Substitutions in a minibinder against an archaeal winged helix-turn-helix regulator

The surface covered by the starting binder centred on a helix near the target's N terminus, where acidic side chains lay beside a hydrophobic patch. The target was a winged helix-turn-helix transcriptional regulator from a Candidatus Bathyarchaeota archaeon, and the binder was a helical protein of 94 residues. All structures and outcomes described here were predicted by a model, not measured in experiments.

Target sequence: MEKMSETKVDILELLWVNDGPLNSKQIVDKLGLKPRAANMHLMGLVKNGFIAKNVDNEYTITPSGRVALGFPATDEKLARKILSKTLKEKAFYFYKGIGQPTGITADSLNDFCEKLKTLDTKIIEFHTERGDFEAWVSSLGDLELAKRLKVIRGTNLSGELLRKKTYESVKSRCEELSKAK

Starting binder sequence: MKVSKDMSEEELLEFFKKLYPILIKELKEDPKKFEEELEKVLKEMTLEQIQEFREYILFMLKKIEDEKLFKRIFALNRRVRIYYEAALQERANQ

Here is the predicted structure of the unmutated complex.
Amino acid sequence: MEKMSETKVDILELLWVNDGPLNSKQIVDKLGLKPRAANMHLMGLVKNGFIAKNVDNEYTITPSGRVALGFPATDEKLARKILSKTLKEKAFYFYKGIGQPTGITADSLNDFCEKLKTLDTKIIEFHTERGDFEAWVSSLGDLELAKRLKVIRGTNLSGELLRKKTYESVKSRCEELSKAK
Amino acid sequence: MKVSKDMSEEELLEFFKKLYPILIKELKEDPKKFEEELEKVLKEMTLEQIQEFREYILFMLKKIEDEKLFKRIFALNRRVRIYYEAALQERANQ
């Protein structure tokens, strides 16, 4: 029976890993908690501002919660910089291989996210293996997303699974940045 | 199985790919050996490398659908987290 910060950290890490909201039943099932204990921890985490509860009674980690895990929150000024459109020379240029440009570019993180939906997975694999995506988002000033993309590269996923994880990570980050205060 | 504080990013990721399945197997099959091997490998890592390993483990959890496996991998993450917190305090006092 977990009564202290270890269970709360488990909940925070679960919500961070999921990249989206979970309801209390899902949290209970995934962590093997007793429902009453889980609800008490969730109440405390909401009170401390580490998670937020939505209208469907689902929970997400907040920027404060991410800082509590050791991941600094991105402030509003930095978020606006990261989300800004780039100059043409700083846009991301997609290649299918060395010396094989596609003609497709992304001039913002949101534009990049949309392109990931439909690009040939071989393009995504090529750039992922090279670390091109984390290098580019780092150049935008987003060291957090760069770190997340580096972790994805380390999983050795390919094909549609790689696209899915990459897209979901970038989409989730764009949503976080748009909410930065 | 050797880790170095001077490993490049690529070398470190390859090390994590090899280390991770060994630790998951040992956690299930021989908990005492698991604890010994975990401590042995982590003490050779920088604090940053230990956090990178935690992030690798957490991201691997996103693709796990089997409940028993998920809980075991989450337990590995918890053990690394506990070590990191202790190491953070100990190394800050040096």

Binder helix 4 faced the target's Glu6, Asp10, Glu13 and Leu14, while helix 3 lay against its Trp16, Val17, Asp19 and Phe71. Each trial altered the parent, meaning the best binder so far, and was compared with it.

(1) Phe70Tyr ranked lower than the parent. Binder Phe70 had rested against target Leu14, and the variant could not be placed reliably on the target. The added hydroxyl may have been poorly suited to this nonpolar contact.

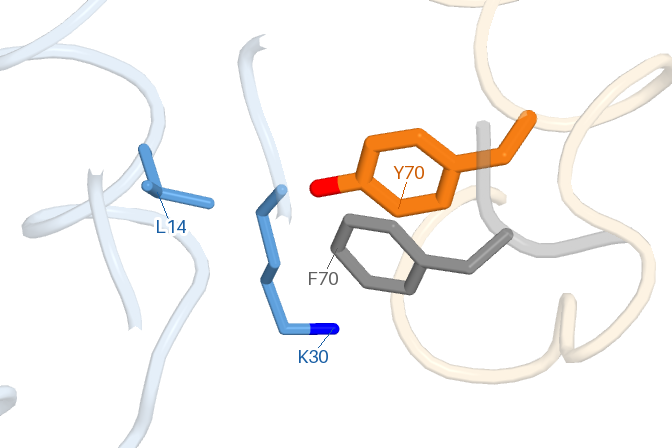
Phe70Tyr, with the old side chain in gray, the new one in orange, and target Leu14 and Lys30 in blue. Only one of the repeated predictions is pictured each time, with dashes for its possible hydrogen bonds; the text counts only contacts that most of the models share.

(2) Lys62Asp underperformed in silico. The lysine had touched target Val17 and formed a salt bridge with Asp19. No dependable binding mode emerged with aspartate, which plausibly replaced that attraction with repulsion between carboxylates.

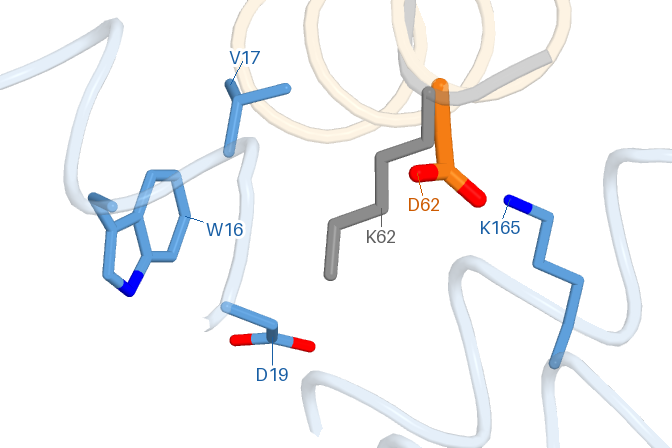
Lys62Asp laid onto the parent's pose, near target Trp16, Val17, Asp19 and Lys165.

(3) Leu13His left the ranking essentially unchanged. Neither side chain at this helix 1 position engaged the target consistently. The binder shifted and its Lys62 reached target Trp16, without evident benefit, so the parent was retained.

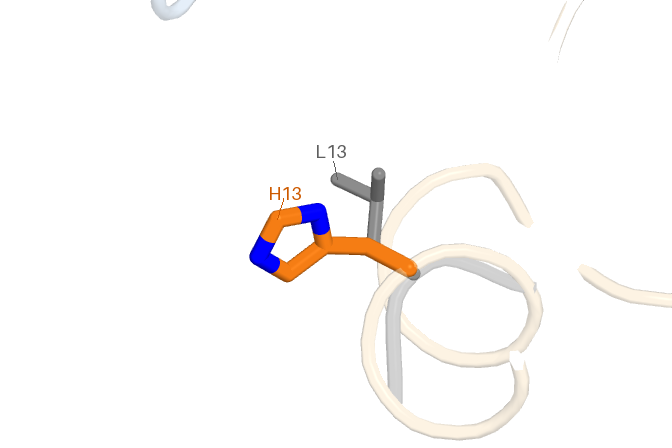
Leu13His with the parent laid onto the new pose and no target residue close enough to draw.

(4) Phe59Leu with Phe74Leu came out far behind in the prediction. Binder Phe59 had made no persistent target contact, whereas Phe74 had spanned target Asp10, Glu13 and Leu31. Losing that broad ring was a likely cause, but the variant's placement was uncertain and the substitutions were not tested separately.

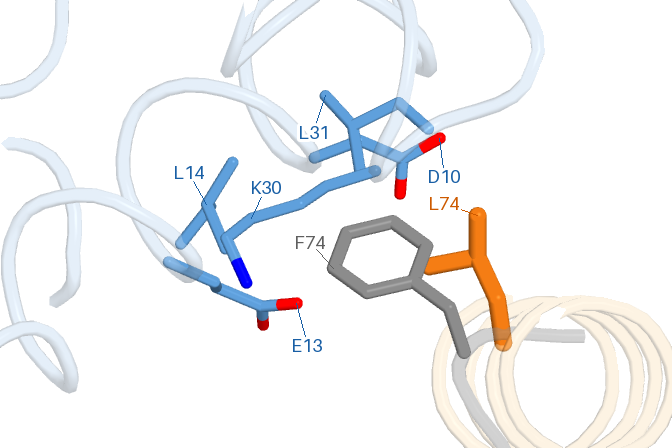
Phe74Leu among target Asp10, Glu13, Leu14, Lys30 and Leu31.

(5) With Glu52Lys and Arg81Lys, predicted affinity fell sharply. Binder Glu52 had no regular partner on the target, but Arg81 had formed salt bridges with target Glu6, Asp10 and Glu13 and leaned on Val9. The variant yielded no trustworthy complex. Lysine keeps the charge but lacks the broad guanidinium group that can engage several carboxylates at once, which may explain the loss, although Glu52Lys could also have contributed.

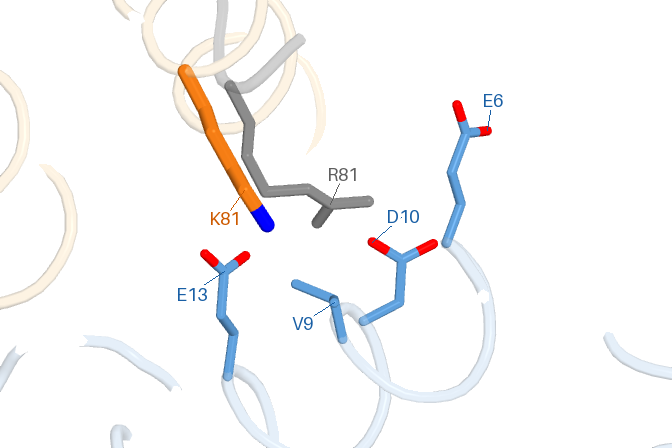
Arg81Lys beside target Glu6, Val9, Asp10 and Glu13.

(6) Lys17Thr outperformed the parent in silico and was carried forward. Neither residue at this helix 1 site held a contact with the target. The binder moved, however, so that its Tyr84 hydrogen-bonded to target Glu144 and its Glu48 met the like-charged target Glu176. These mixed, indirect changes did not clearly explain the gain.

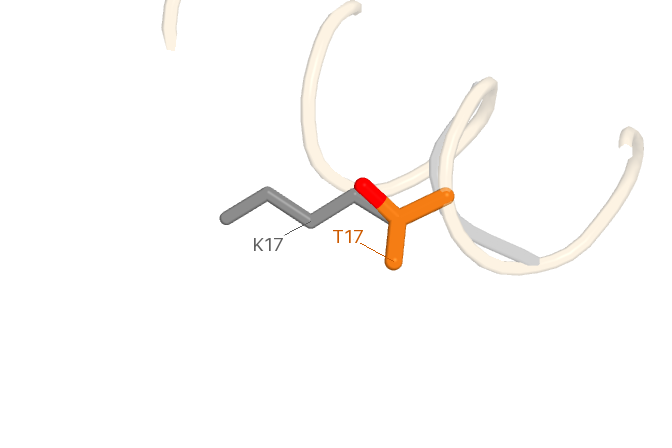
Lys17Thr with the parent laid onto the new pose and no target residue within drawing range.

(7) Glu85Lys ranked about level with the parent and was not kept. The glutamate, on helix 4, had paired with target Lys147; in a shifted pose, the lysine paired with target Glu6. Binder Glu9 and Glu10 also reached target Lys150 and Arg153, respectively, while some contacts with target Glu176 and Phe71 lapsed. Gains and losses appeared to cancel.

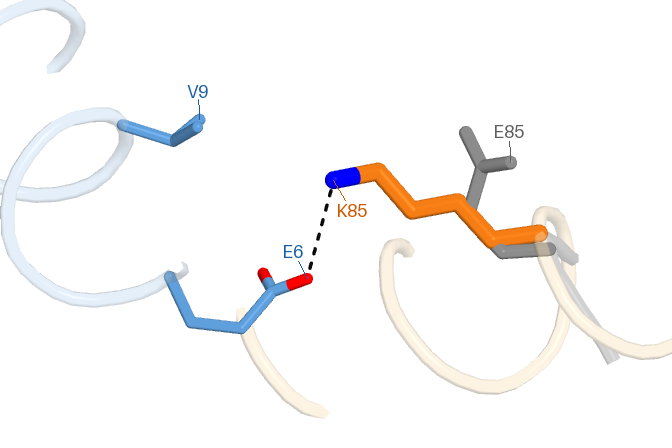
Glu85Lys near target Glu6 and Val9, with the parent laid onto the new pose.

(8) Leu58Ala with Phe70Lys was predicted to weaken binding greatly. Binder Leu58 had covered target Trp16, Val17 and Phe71, and binder Phe70 had covered target Leu14. The variant's position could not be established. Shortening one hydrophobic side chain and charging the other probably left this patch poorly matched, though the share due to each was unknown.

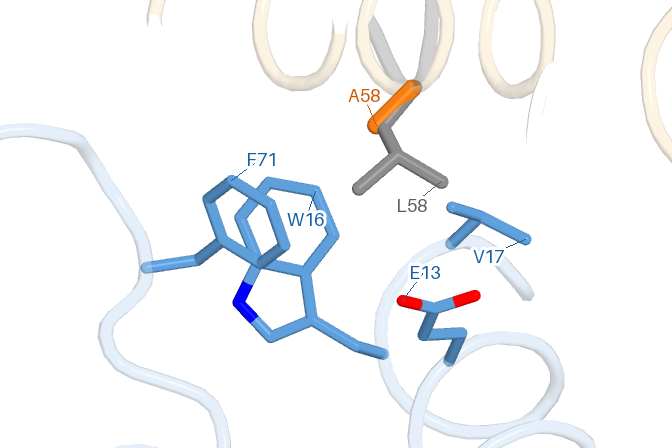
Leu58Ala laid onto the parent's pose, with target Glu13, Trp16, Val17 and Phe71.

(9) The pair Lys40Glu and Leu88Lys ranked lower. Binder position 40, on helix 2, had no lasting target contact in either form. Leu88, on helix 4, had nestled against target Lys147, Arg148 and Val151, contacts that lysine did not keep as the binder shifted. A positive charge may have been unwelcome beside those basic residues, but its effect was not isolated.

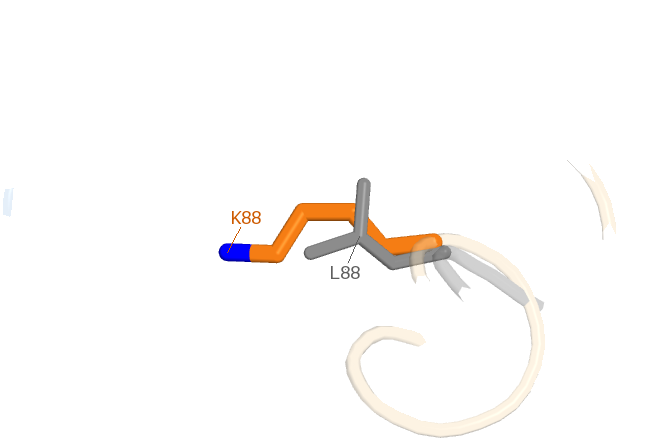
Leu88Lys with the parent laid onto the new pose, where no target residue is near enough to show.

(10) Lys63Leu came out far ahead in the prediction and became the parent. The lysine, on helix 3, had found no stable partner, whereas leucine settled against target Ile152 and Lys165. In the accompanying rearrangement, binder Leu13 met target Lys150, and binder Glu55 formed a salt bridge with target Lys147 while nearing the like-charged Glu144. Leucine probably helped by burying nonpolar surface and removing a positive charge from a lysine-rich region of the target.

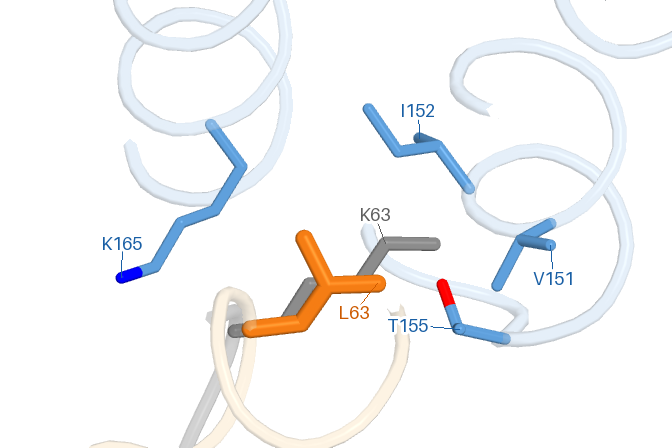
Lys63Leu near target Val151, Ile152, Thr155 and Lys165, with the parent laid onto the new pose.

(11) Leu58Phe made little difference to predicted affinity, and leucine was retained. Both side chains lay against target Glu13, Trp16, Val17 and Phe71. Changes elsewhere were mixed, including a backbone hydrogen bond between binder Leu63 and target Lys165 and an approach of binder Glu65 to target Glu168. The site seemed to accept a larger hydrophobic group without rewarding it.

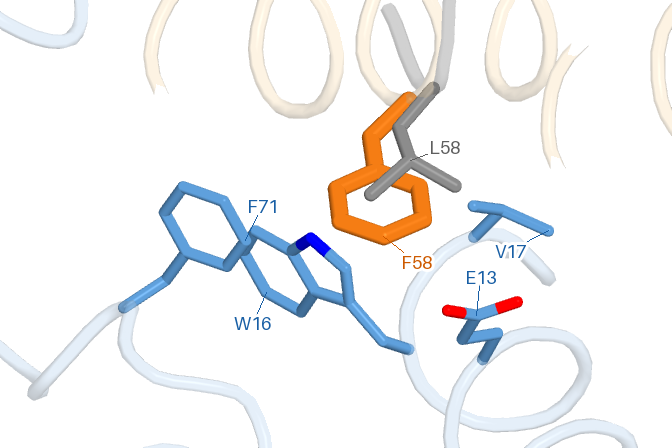
Leu58Phe against target Glu13, Trp16, Val17 and Phe71.

(12) With Thr17Lys and Lys62Arg, predicted affinity rose, and both were carried forward. The restored binder Lys17 hydrogen-bonded to the backbone of target Gly154, which threonine had only grazed. Binder Arg62 preserved the lysine's contacts with target Trp16, Val17 and Lys165, adding a salt bridge to Asp19 and a hydrogen bond to Ser172 despite the nearby positive Arg148. Binder Glu9 also gained salt bridges to target Lys147 and Lys150. Either substitution could have driven the gain. The value of Lys17 may have depended on the pose, since it had not engaged the target when it was replaced in trial 6.

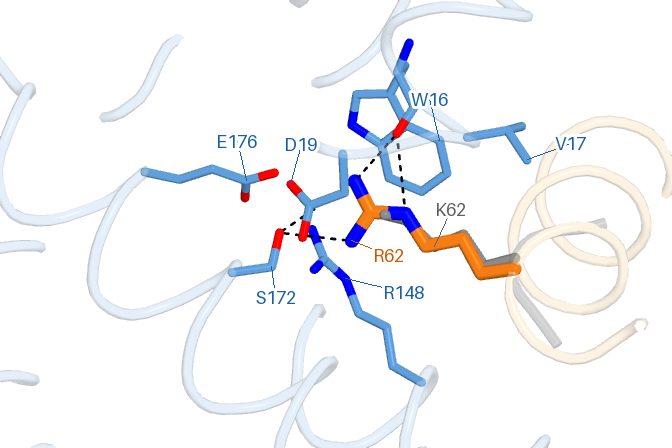
Lys62Arg among target Trp16, Val17, Asp19, Arg148, Ser172 and Glu176.

(13) Phe74Pro underperformed severely in silico. The phenyl ring had lain across target Asp10, Glu13, Leu14 and Leu31, and proline maintained none of these contacts. Lacking a backbone amide hydrogen, proline may also have destabilized helix 4. Together with trial 4, this suggested a preference for a large aromatic side chain here.

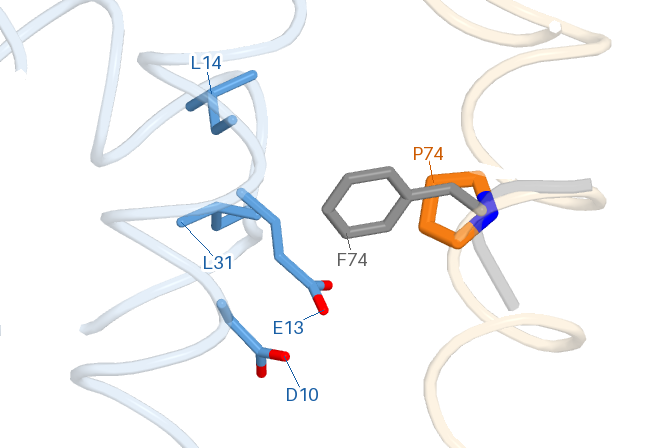
Phe74Pro facing target Asp10, Glu13, Leu14 and Leu31.

(14) Arg62Asn combined with Arg81Lys ranked far lower. Binder Asn62 hydrogen-bonded to target Asp19 but gave up the salt bridge and the contacts with target Trp16, Val17 and Ser172. Binder Lys81 still reached target Val9 and Glu13, but no longer Glu6 or Asp10. Both polar networks thinned, so either substitution might have been responsible.

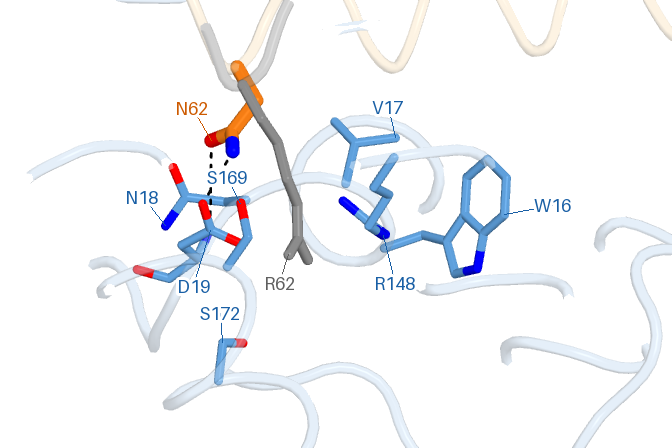
Arg62Asn with nearby target residues including Trp16, Val17, Asp19 and Ser172.

(15) Arg54His performed on a par with the parent in silico and was not adopted. At this helix 3 position, a salt bridge to target Glu13 became a hydrogen bond. A neutral polar partner may have sufficed because binder Arg81 already supplied a countercharge to that glutamate.

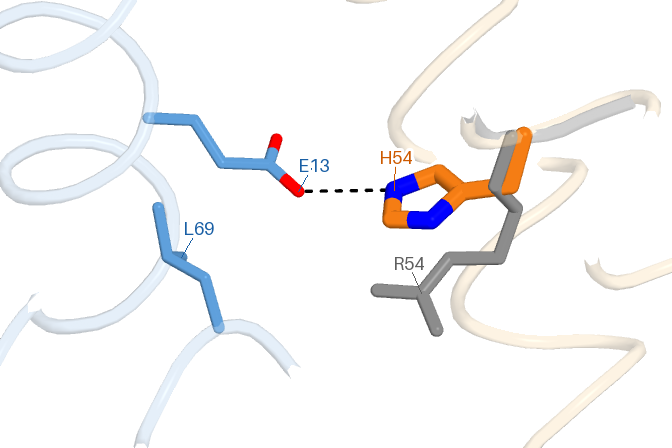
Arg54His beside target Glu13 and Leu69.

(16) Leu58Gly with Glu65Leu came out behind in the prediction. Binder Leu58 had rested on target Glu13, Trp16 and Phe71, whereas glycine only brushed Trp16 and Val17. In the loop after binder helix 3, Leu65 kept the contact with target Leu161 but lost the glutamate's salt bridges to Lys164 and Lys165. Reduced packing, a more flexible helix and lost charge pairing could each have contributed.

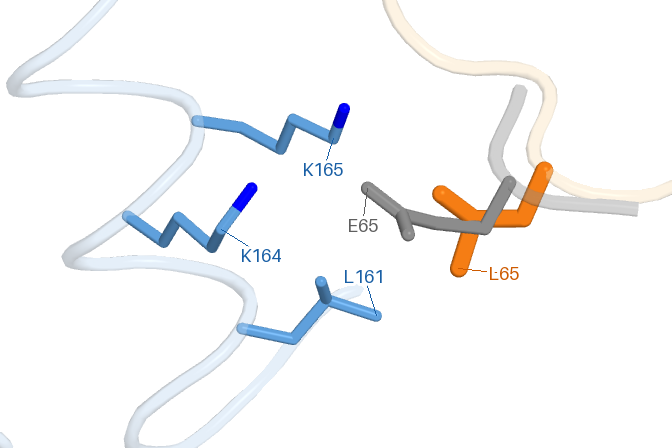
Glu65Leu near target Leu161, Lys164 and Lys165.

The best design overall came from trial 12 and ranked far higher than the starting binder, with a confidently predicted interface. Because binder position 17 had reverted to lysine, its only net substitutions were Lys62Arg and Lys63Leu.

Final binder sequence: MKVSKDMSEEELLEFFKKLYPILIKELKEDPKKFEEELEKVLKEMTLEQIQEFREYILFMLRLIEDEKLFKRIFALNRRVRIYYEAALQERANQ

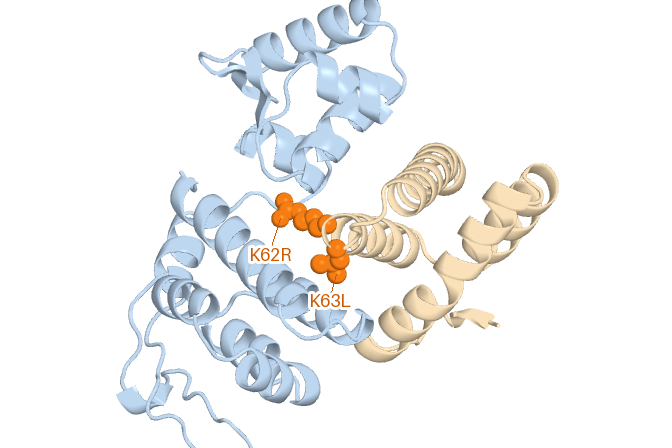
The final complex, with the target in pale blue, the binder in pale orange, and the Lys62Arg and Lys63Leu side chains as orange spheres.

Along the target's acidic helix, the predictions favored arginine at binder position 81 to span target Glu6, Asp10 and Glu13, supported by binder Asn77, Arg78 and either arginine or histidine at 54. Over the adjoining hydrophobic patch, they favored phenylalanine at binder positions 70 and 74 and leucine or phenylalanine at 58. The clearest gain came from leucine at 63 against target Ile152. Around it, the best design placed Arg62 against target Asp19 and offered Glu9, Glu10, Glu55 and Glu65 to the target's basic residues. Single substitutions argued against aspartate at 62, tyrosine at 70 and proline at 74. With less certainty, because they were tested only in pairs, the predictions also disfavored lysine at 70, 81 or 88, asparagine at 62, leucine at 65 or 74, and very small residues at 58.